The target is a Veillonellaceae protein containing a YadA-like C-terminal membrane anchor domain of the trimeric autotransporter adhesins. Its site combines an exposed β-strand, the loop that follows, and a helix bearing both hydrophobic and charged side chains.

Target sequence: MQNSLANMGQRMNRAGASNAALAALHPLDFDAQDKWNFAAGFGNYMGANALALGAFYRPNETTQFSIGGSFGNGENMINAGVSLKVGKGSLPISSKVEMARQLTAQAQEIERLQQKDKERDMEMVAMKEREAQLWKELQNLKHNH

Starting minibinder, 63 residues: SPSYTTDVEADEDGNLHVFVEVDGSWAEVNIDDDVVTLRWSGEYAAEAEKRANEALAEVEAQL

Here is the predicted structure of the unmutated complex.
Amino acid sequence: MQNSLANMGQRMNRAGASNAALAALHPLDFDAQDKWNFAAGFGNYMGANALALGAFYRPNETTQFSIGGSFGNGENMINAGVSLKVGKGSLPISSKVEMARQLTAQAQEIERLQQKDKERDMEMVAMKEREAQLWKELQNLKHNH
Amino acid sequence: SPSYTTDVEADEDGNLHVFVEVDGSWAEVNIDDDVVTLRWSGEYAAEAEKRANEALAEVEAQL
């Protein structure tokens, strides 16, 4: 018989290992001729293991995008990230916090648009199903002439 | 209202770490020296991001 507390603990350990593996991924320094770089990582947490692979895109010296995935323990994980170098030192913390809020707001907007795209995809499937049904009805009327 | 957890850590050097988790999804904001990083994961990432933005607004209000 399955123990749901033991199962939850094992899944949390595997998630922990996945996060550790993803955290091991580090980008290389910016290179204007090679803006992509890739990394691999490994994580262990409370006896669980995970492997991670990641890609980093640095369009310029101040911006980095990342995407990463972990695998190897049955709990696959994908994450994404954006990093901005916010200028020279002495920039006040309030300015850095405002930039962080803008990044968070932009990520929220991206998630909202992705949800709208999913809803439109569902509507498109429903419309295609109605079209297919109408086509069947037209063929039936044609044959019942 | 969905349940969530928020952790906020700040130091005297102006570094800040905000981590929000909602049902296994999460958002993380890190300010370390001159770098601001946002990372996120999971299907409820948008809710975690919203709560992280609220925490950042509270930190900003204390400055």

The binder's fourth strand pairs with the target's backbone at Ala80, Val82 and Leu84, while its helix lies against the target's helix. All structures and binding effects here are predicted by computation, not measured. Each trial alters the incumbent, the best design so far, and is compared with it.

Trial 1. Does predicted binding rise after L56E?

Result: No, it falls sharply. In the incumbent, Leu56 on the binder's helix rests against target Val97, Ala100 and Arg101. With glutamate, no reliable complex is obtained. The likely cost is burying a charge against valine and alanine, which the nearby arginine apparently cannot offset.

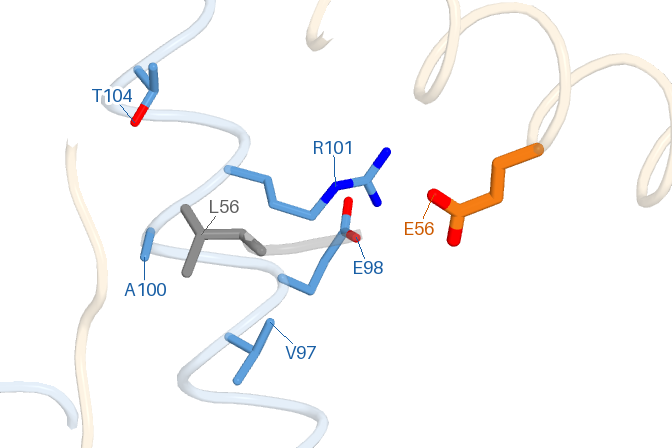
L56E laid onto the incumbent's pose, with the old side chain gray, the new one orange, and target residues including Val97, Ala100 and Arg101 blue. In every panel, a dashed line is a polar contact in that particular model; the text follows the consensus of the predictions, so the two can differ.

Trial 2. Is the L56W variant predicted to be a stronger binder?

Result: No, it is expected to be weaker, though the loss is smaller than with glutamate. Tryptophan keeps binder position 56 hydrophobic, yet the variant cannot be placed with confidence. Its broad rings may fit poorly where leucine meets target Val97 and Ala100.

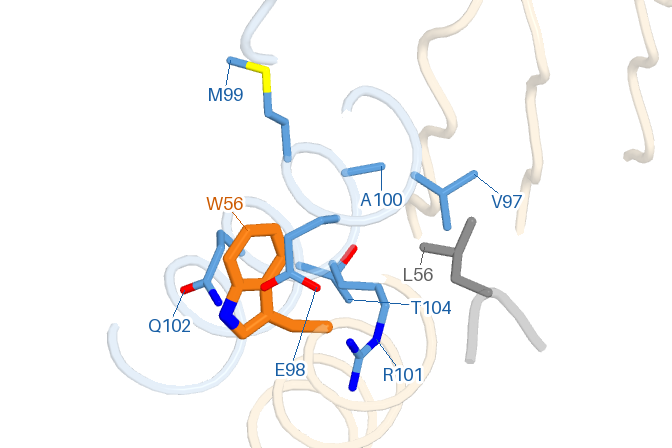
L56W overlaid on the incumbent's pose, beside target Val97, Ala100, Arg101 and Thr104.

Trial 3. Do L56F and E60D together reduce the binder's computed affinity for the target?

Result: Yes, they reduce it greatly, and the bound arrangement becomes uncertain. Binder Glu60, a helical turn from Leu56, touches target Val97 and forms a salt bridge with Arg101. Aspartate has less reach, and phenylalanine may crowd leucine's place, but their effects cannot be separated.

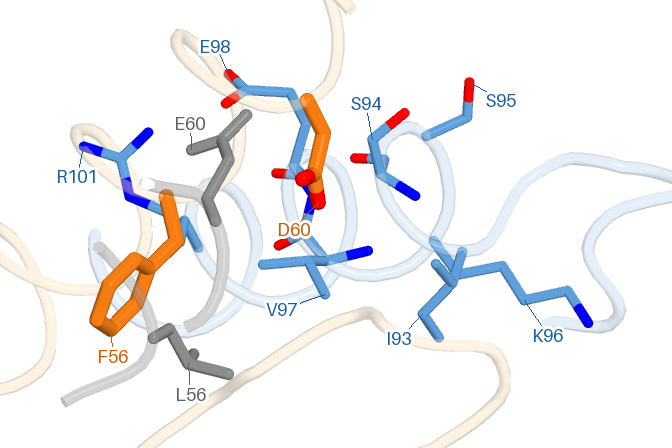
L56F and E60D laid onto the incumbent's pose, near target Val97, Glu98 and Arg101.

Trial 4. In which direction does the modelled affinity move with V35Y and T37F?

Result: Steeply downward. On the binder's pairing strand, Val35 only grazes the target, whereas Thr37 lies against target Ser83 and hydrogen-bonds to it. The variant has no dependable pose. Losing the threonine hydroxyl could matter, as could adding aromatic bulk at either position.

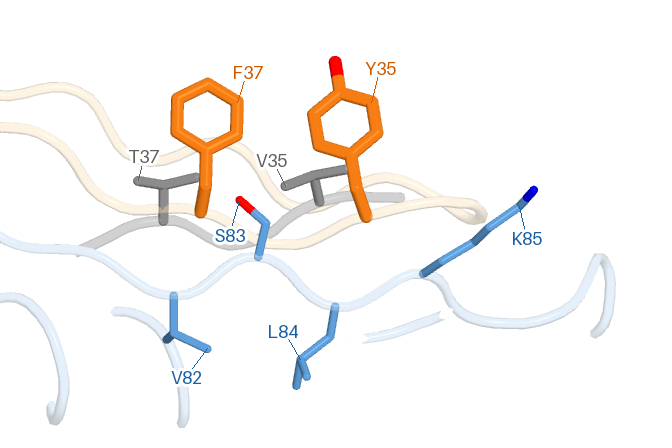
V35Y and T37F beside target Val82, Ser83, Leu84 and Lys85.

Trial 5. Do V36W and R39W reduce the binder's predicted affinity?

Result: Yes, it seems to decrease greatly. Binder Val36 pairs its backbone with target Leu84 and sets its side chain against Val86 and Ala100. Binder Arg39, on the same strand, makes little contact. No convincing complex emerges with the tryptophans; crowding at position 36 is plausible, but either change could be responsible.

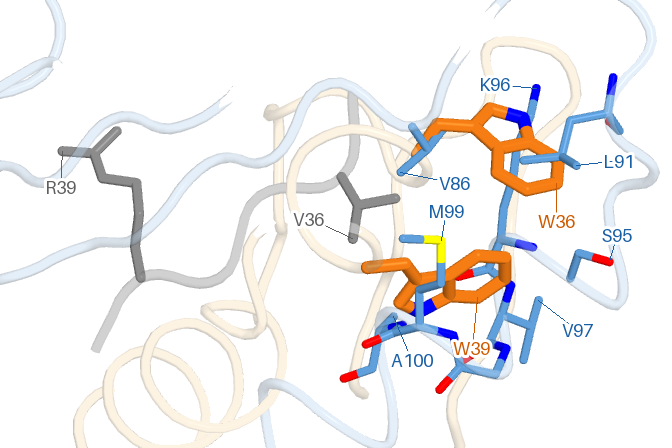
V36W and R39W superimposed on the incumbent's pose, with target Val86, Lys96, Met99 and Ala100.

Trial 6. Judge the I31D variant: does computed binding drop?

Result: Yes, it drops heavily. Ile31, on the binder's third strand, nestles against target Ile93, Lys96 and Val97. Aspartate leaves the binding mode unresolved. Although it might attract the lysine, this largely nonpolar patch probably needs a hydrocarbon partner.

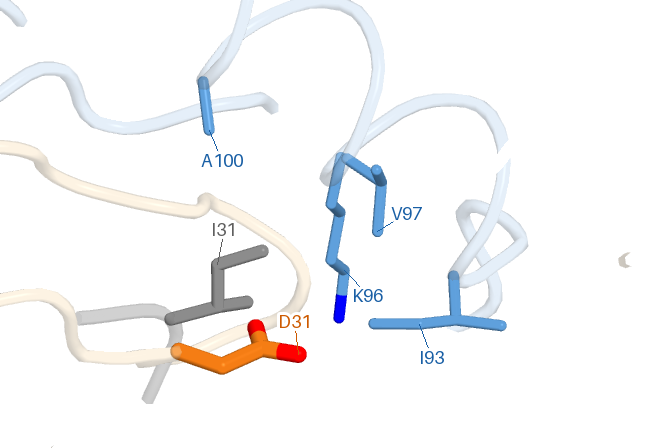
I31D laid onto the incumbent's pose, among target Ile93, Lys96, Val97 and Ala100.

Trial 7. Does modelled binding rise after V36F?

Result: No, it falls a long way. The valine's contacts with target Val86 and Ala100 give way to an uncertain pose. Binder position 36 points between the target's strand and helix, where a rigid ring may be too large to let the backbones pair.

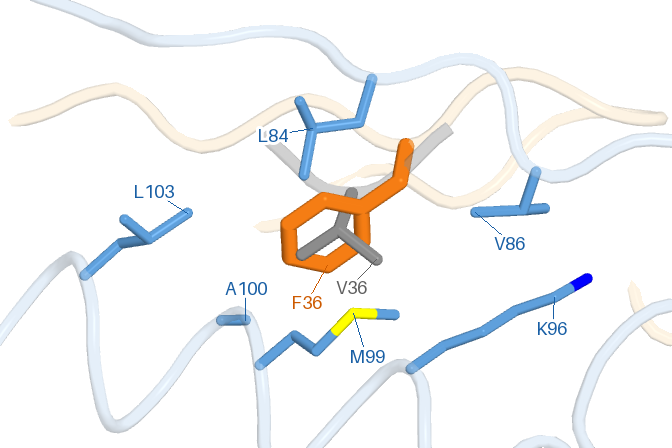
V36F with target Leu84, Val86, Met99 and Ala100.

Trial 8. Is the V36I variant expected to be a stronger binder?

Result: Yes, it is predicted to be much stronger, and it becomes the incumbent. Binder Ile36 keeps the backbone bond to target Leu84 and the contacts with Val86 and Ala100, and also reaches Lys96 and Met99. Elsewhere, binder Leu38 settles against target Val82, and the backbone of binder Ala46 bonds to target Glu111. An extra carbon apparently fills space that valine leaves open, without the bulk of a ring.

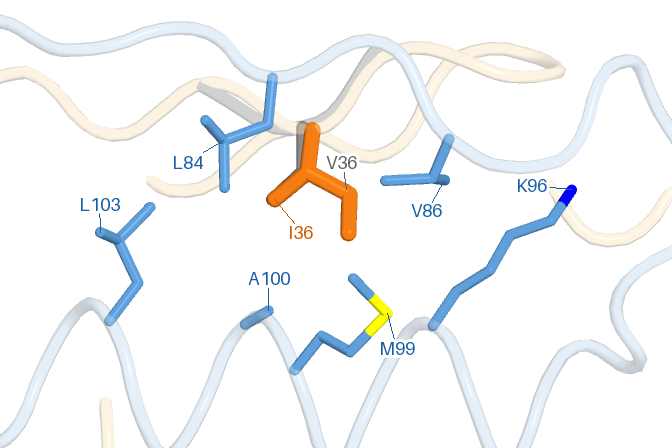
V36I with target Leu84, Val86, Lys96, Met99 and Ala100.

Trial 9. Does E49K reduce the binder's computed affinity?

Result: No, it leaves it about as is, and the change is not kept. Glu49 on the binder's helix contacts target Thr104, Ala107 and Gln108, close to the like-charged Glu111. Lysine forms a salt bridge with that glutamate but gives up the Thr104 contact and a hydrogen bond to the Gln108 backbone. Binder Asp34 gains a salt bridge to target Lys96, while binder Trp40 loses its hydrogen bond to target Glu111. Gains and losses may cancel.

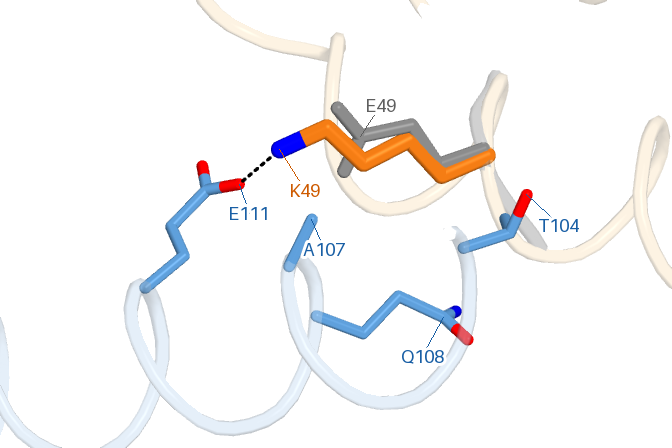
E49K facing target Thr104, Ala107, Gln108 and Glu111.

Trial 10. In which direction does predicted affinity move with L38R?

Result: Far downward. Leu38 on the binder's pairing strand lies against target Val82, Leu103 and Thr104. Arginine retains the backbone pairing and hydrogen-bonds to target Thr104 and the Ala100 backbone, but its packing shrinks to Leu103. Binder Ala46 and Glu49 also lose hydrogen bonds. The new polar contacts probably cannot repay the cost of burying a charge.

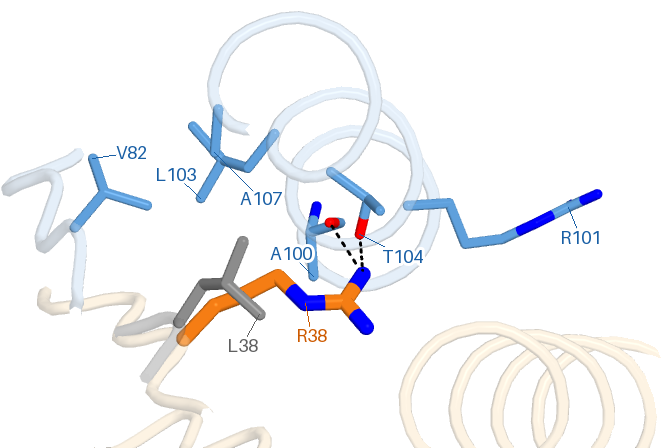
L38R among target Val82, Ala100, Leu103 and Thr104.

Trial 11. Does R39L reduce the binder's modelled affinity?

Result: Yes, it seems to decrease sharply. In the incumbent, strand residue Arg39 merely rests on target Gly81, yet the leucine variant has no trustworthy placement. That modest contact does not explain so large a loss.

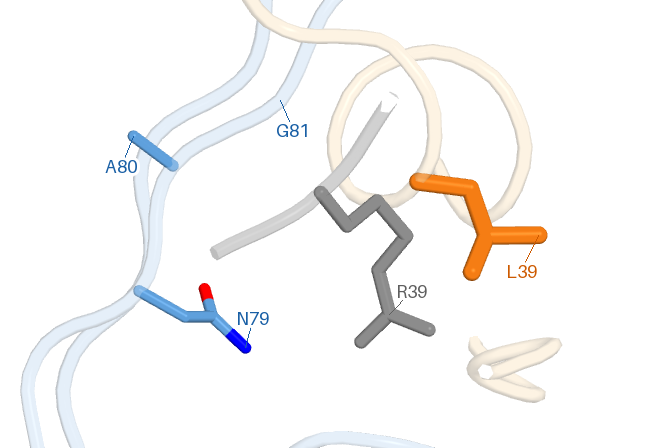
R39L overlaid on the incumbent's pose, beside target Asn79, Ala80 and Gly81.

Trial 12. Judge the variant with D34W and R39V: does predicted binding drop?

Result: Yes, it drops severely, with no settled complex. Binder loop residue Asp34 bonds to the backbone of target Val86 and Gly89 and touches Lys88. Tryptophan may suit this polar loop poorly, but binder Arg39 is replaced too, so the blame cannot be assigned.

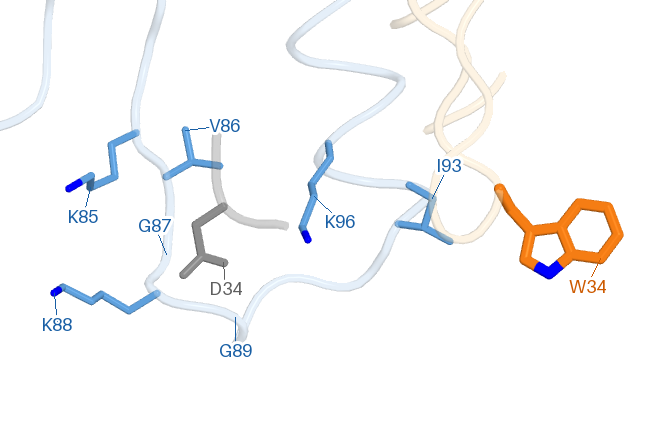
D34W laid onto the incumbent's pose, near target Val86, Lys88 and Gly89.

Trial 13. Does computed binding rise after D34E and E60D?

Result: No, it falls. Binder Glu34 keeps the backbone bond to target Val86 and adds contact with Lys85, but loses the bond to Gly89. Binder Asp60 lacks the salt bridge to target Arg101 while staying near the negative Glu98. Both changes preserve charge, which suggests that length matters at one or both positions.

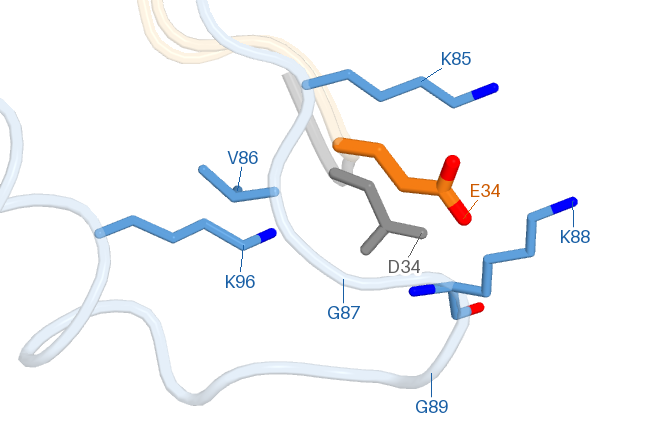
D34E beside target Lys85, Val86, Lys88 and Gly89.

Trial 14. Is the variant with R39T and E60Y predicted to be a stronger binder?

Result: No, it is expected to be far weaker. Binder Thr39 only skims target Gly81, where arginine made firmer contact. Binder Tyr60 lies against target Ser94 and Val97 but forfeits the salt bridge to Arg101. Either loss may contribute.

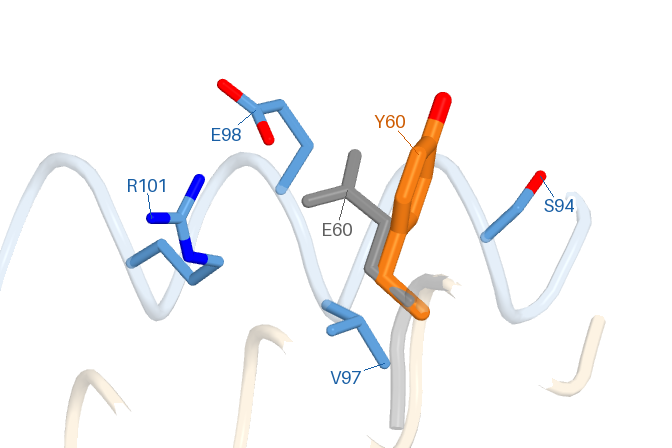
E60Y with target Ser94, Val97, Glu98 and Arg101.

Trial 15. Do D32T and E49L reduce the binder's modelled affinity?

Result: No, they raise it, and both join V36I in the incumbent. In the binder's loop, Asp32 has no steady contact, whereas Thr32 bonds through its backbone to target Lys96, and neighbouring binder Asp33 engages target Lys88 and Gly89. Binder Leu49 lies against target Thr104, Ala107, Gln108 and Glu111, giving up a hydrogen bond but removing a like-charge pairing. Some packing is lost elsewhere, including that of binder Ile31 on target Ile93. The gain could come from the loop, the helix or both.

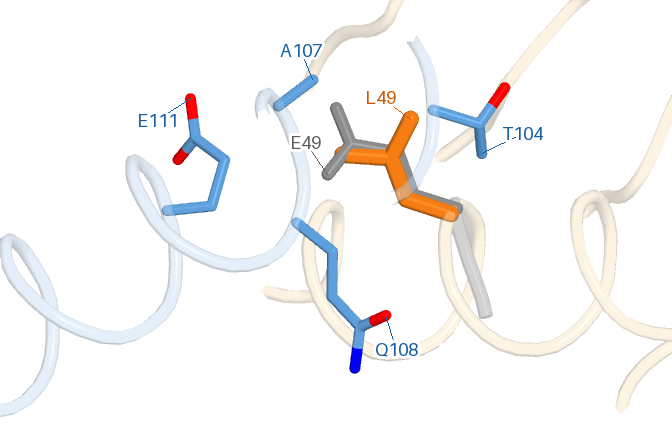
E49L facing target Thr104, Ala107, Gln108 and Glu111.

Trial 16. In which direction does computed affinity move with R39F and E43H?

Result: Hardly anywhere, and the incumbent stays. Binder Phe39 rests on target Gly81, while binder loop residue His43, like the glutamate it replaces, only brushes target Gln115. Binder Thr37 trades its hydrogen bond to target Ser83 for packing. Arginine is thus not essential at position 39, at least in this combination.

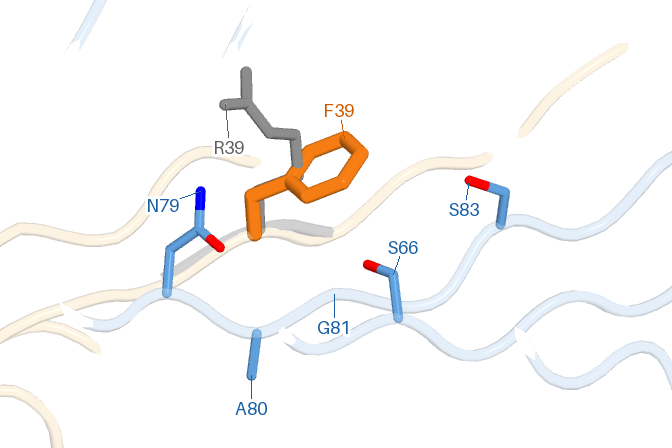
R39F near target Asn79, Ala80, Gly81 and Ser83.

Trial 17. Do N53E and E60K reduce the binder's predicted affinity?

Result: No, it seems steady, and neither change is kept. On the binder's helix, Glu53 replaces asparagine's hydrogen bond to target Arg101 with a salt bridge. Binder Lys60 pairs with target Glu98, where the former glutamate paired with Arg101. The charges find new partners, apparently in an equivalent arrangement.

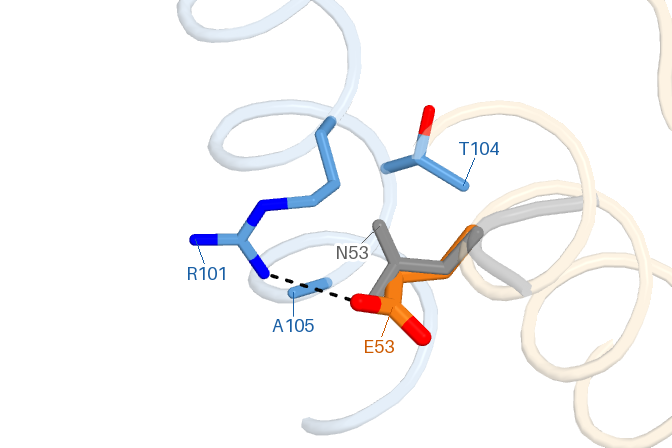
N53E beside target Arg101, Thr104 and Ala105.

The best design overall is that of trial 15, carrying D32T, V36I and E49L. It has a confidently modelled interface and is predicted to bind far better than the start.

Its sequence: SPSYTTDVEADEDGNLHVFVEVDGSWAEVNITDDVITLRWSGEYAAEALKRANEALAEVEAQL

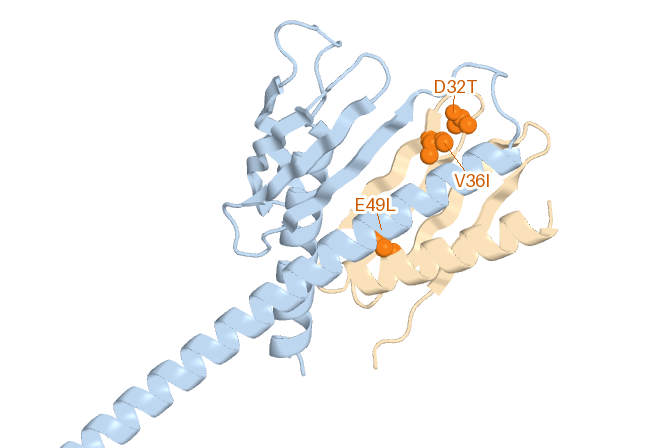
The whole final complex, with the target pale blue, the binder pale orange, and the side chains changed by D32T, V36I and E49L as orange spheres.

The predictions favor a binder that extends the target's strand, through the backbone of binder positions 34, 36, 38 and 40, and covers the adjoining helix with well-fitted hydrophobic side chains. On the binder, that means isoleucine at 31 and 36 and leucine at 38 and 56, with Ile36 the clearest individual gain. Binder Trp40 also spans the target's strand and helix, though no trial tests it.

Around this core, the favored binder has Thr32 together with Leu49, Asp34 by the target's loop, and Thr37 bonding to target Ser83. An acidic partner for target Arg101 can sit at binder position 60, or at 53 when 60 is lysine. The predictions argue against charges at binder positions 31, 38 and 56, aromatic rings at 36 and 56, and paired aromatics at 35 and 37. Binder Arg39 is safest left alone despite its sparse contact, since only phenylalanine, alongside E43H, replaces it without a predicted loss.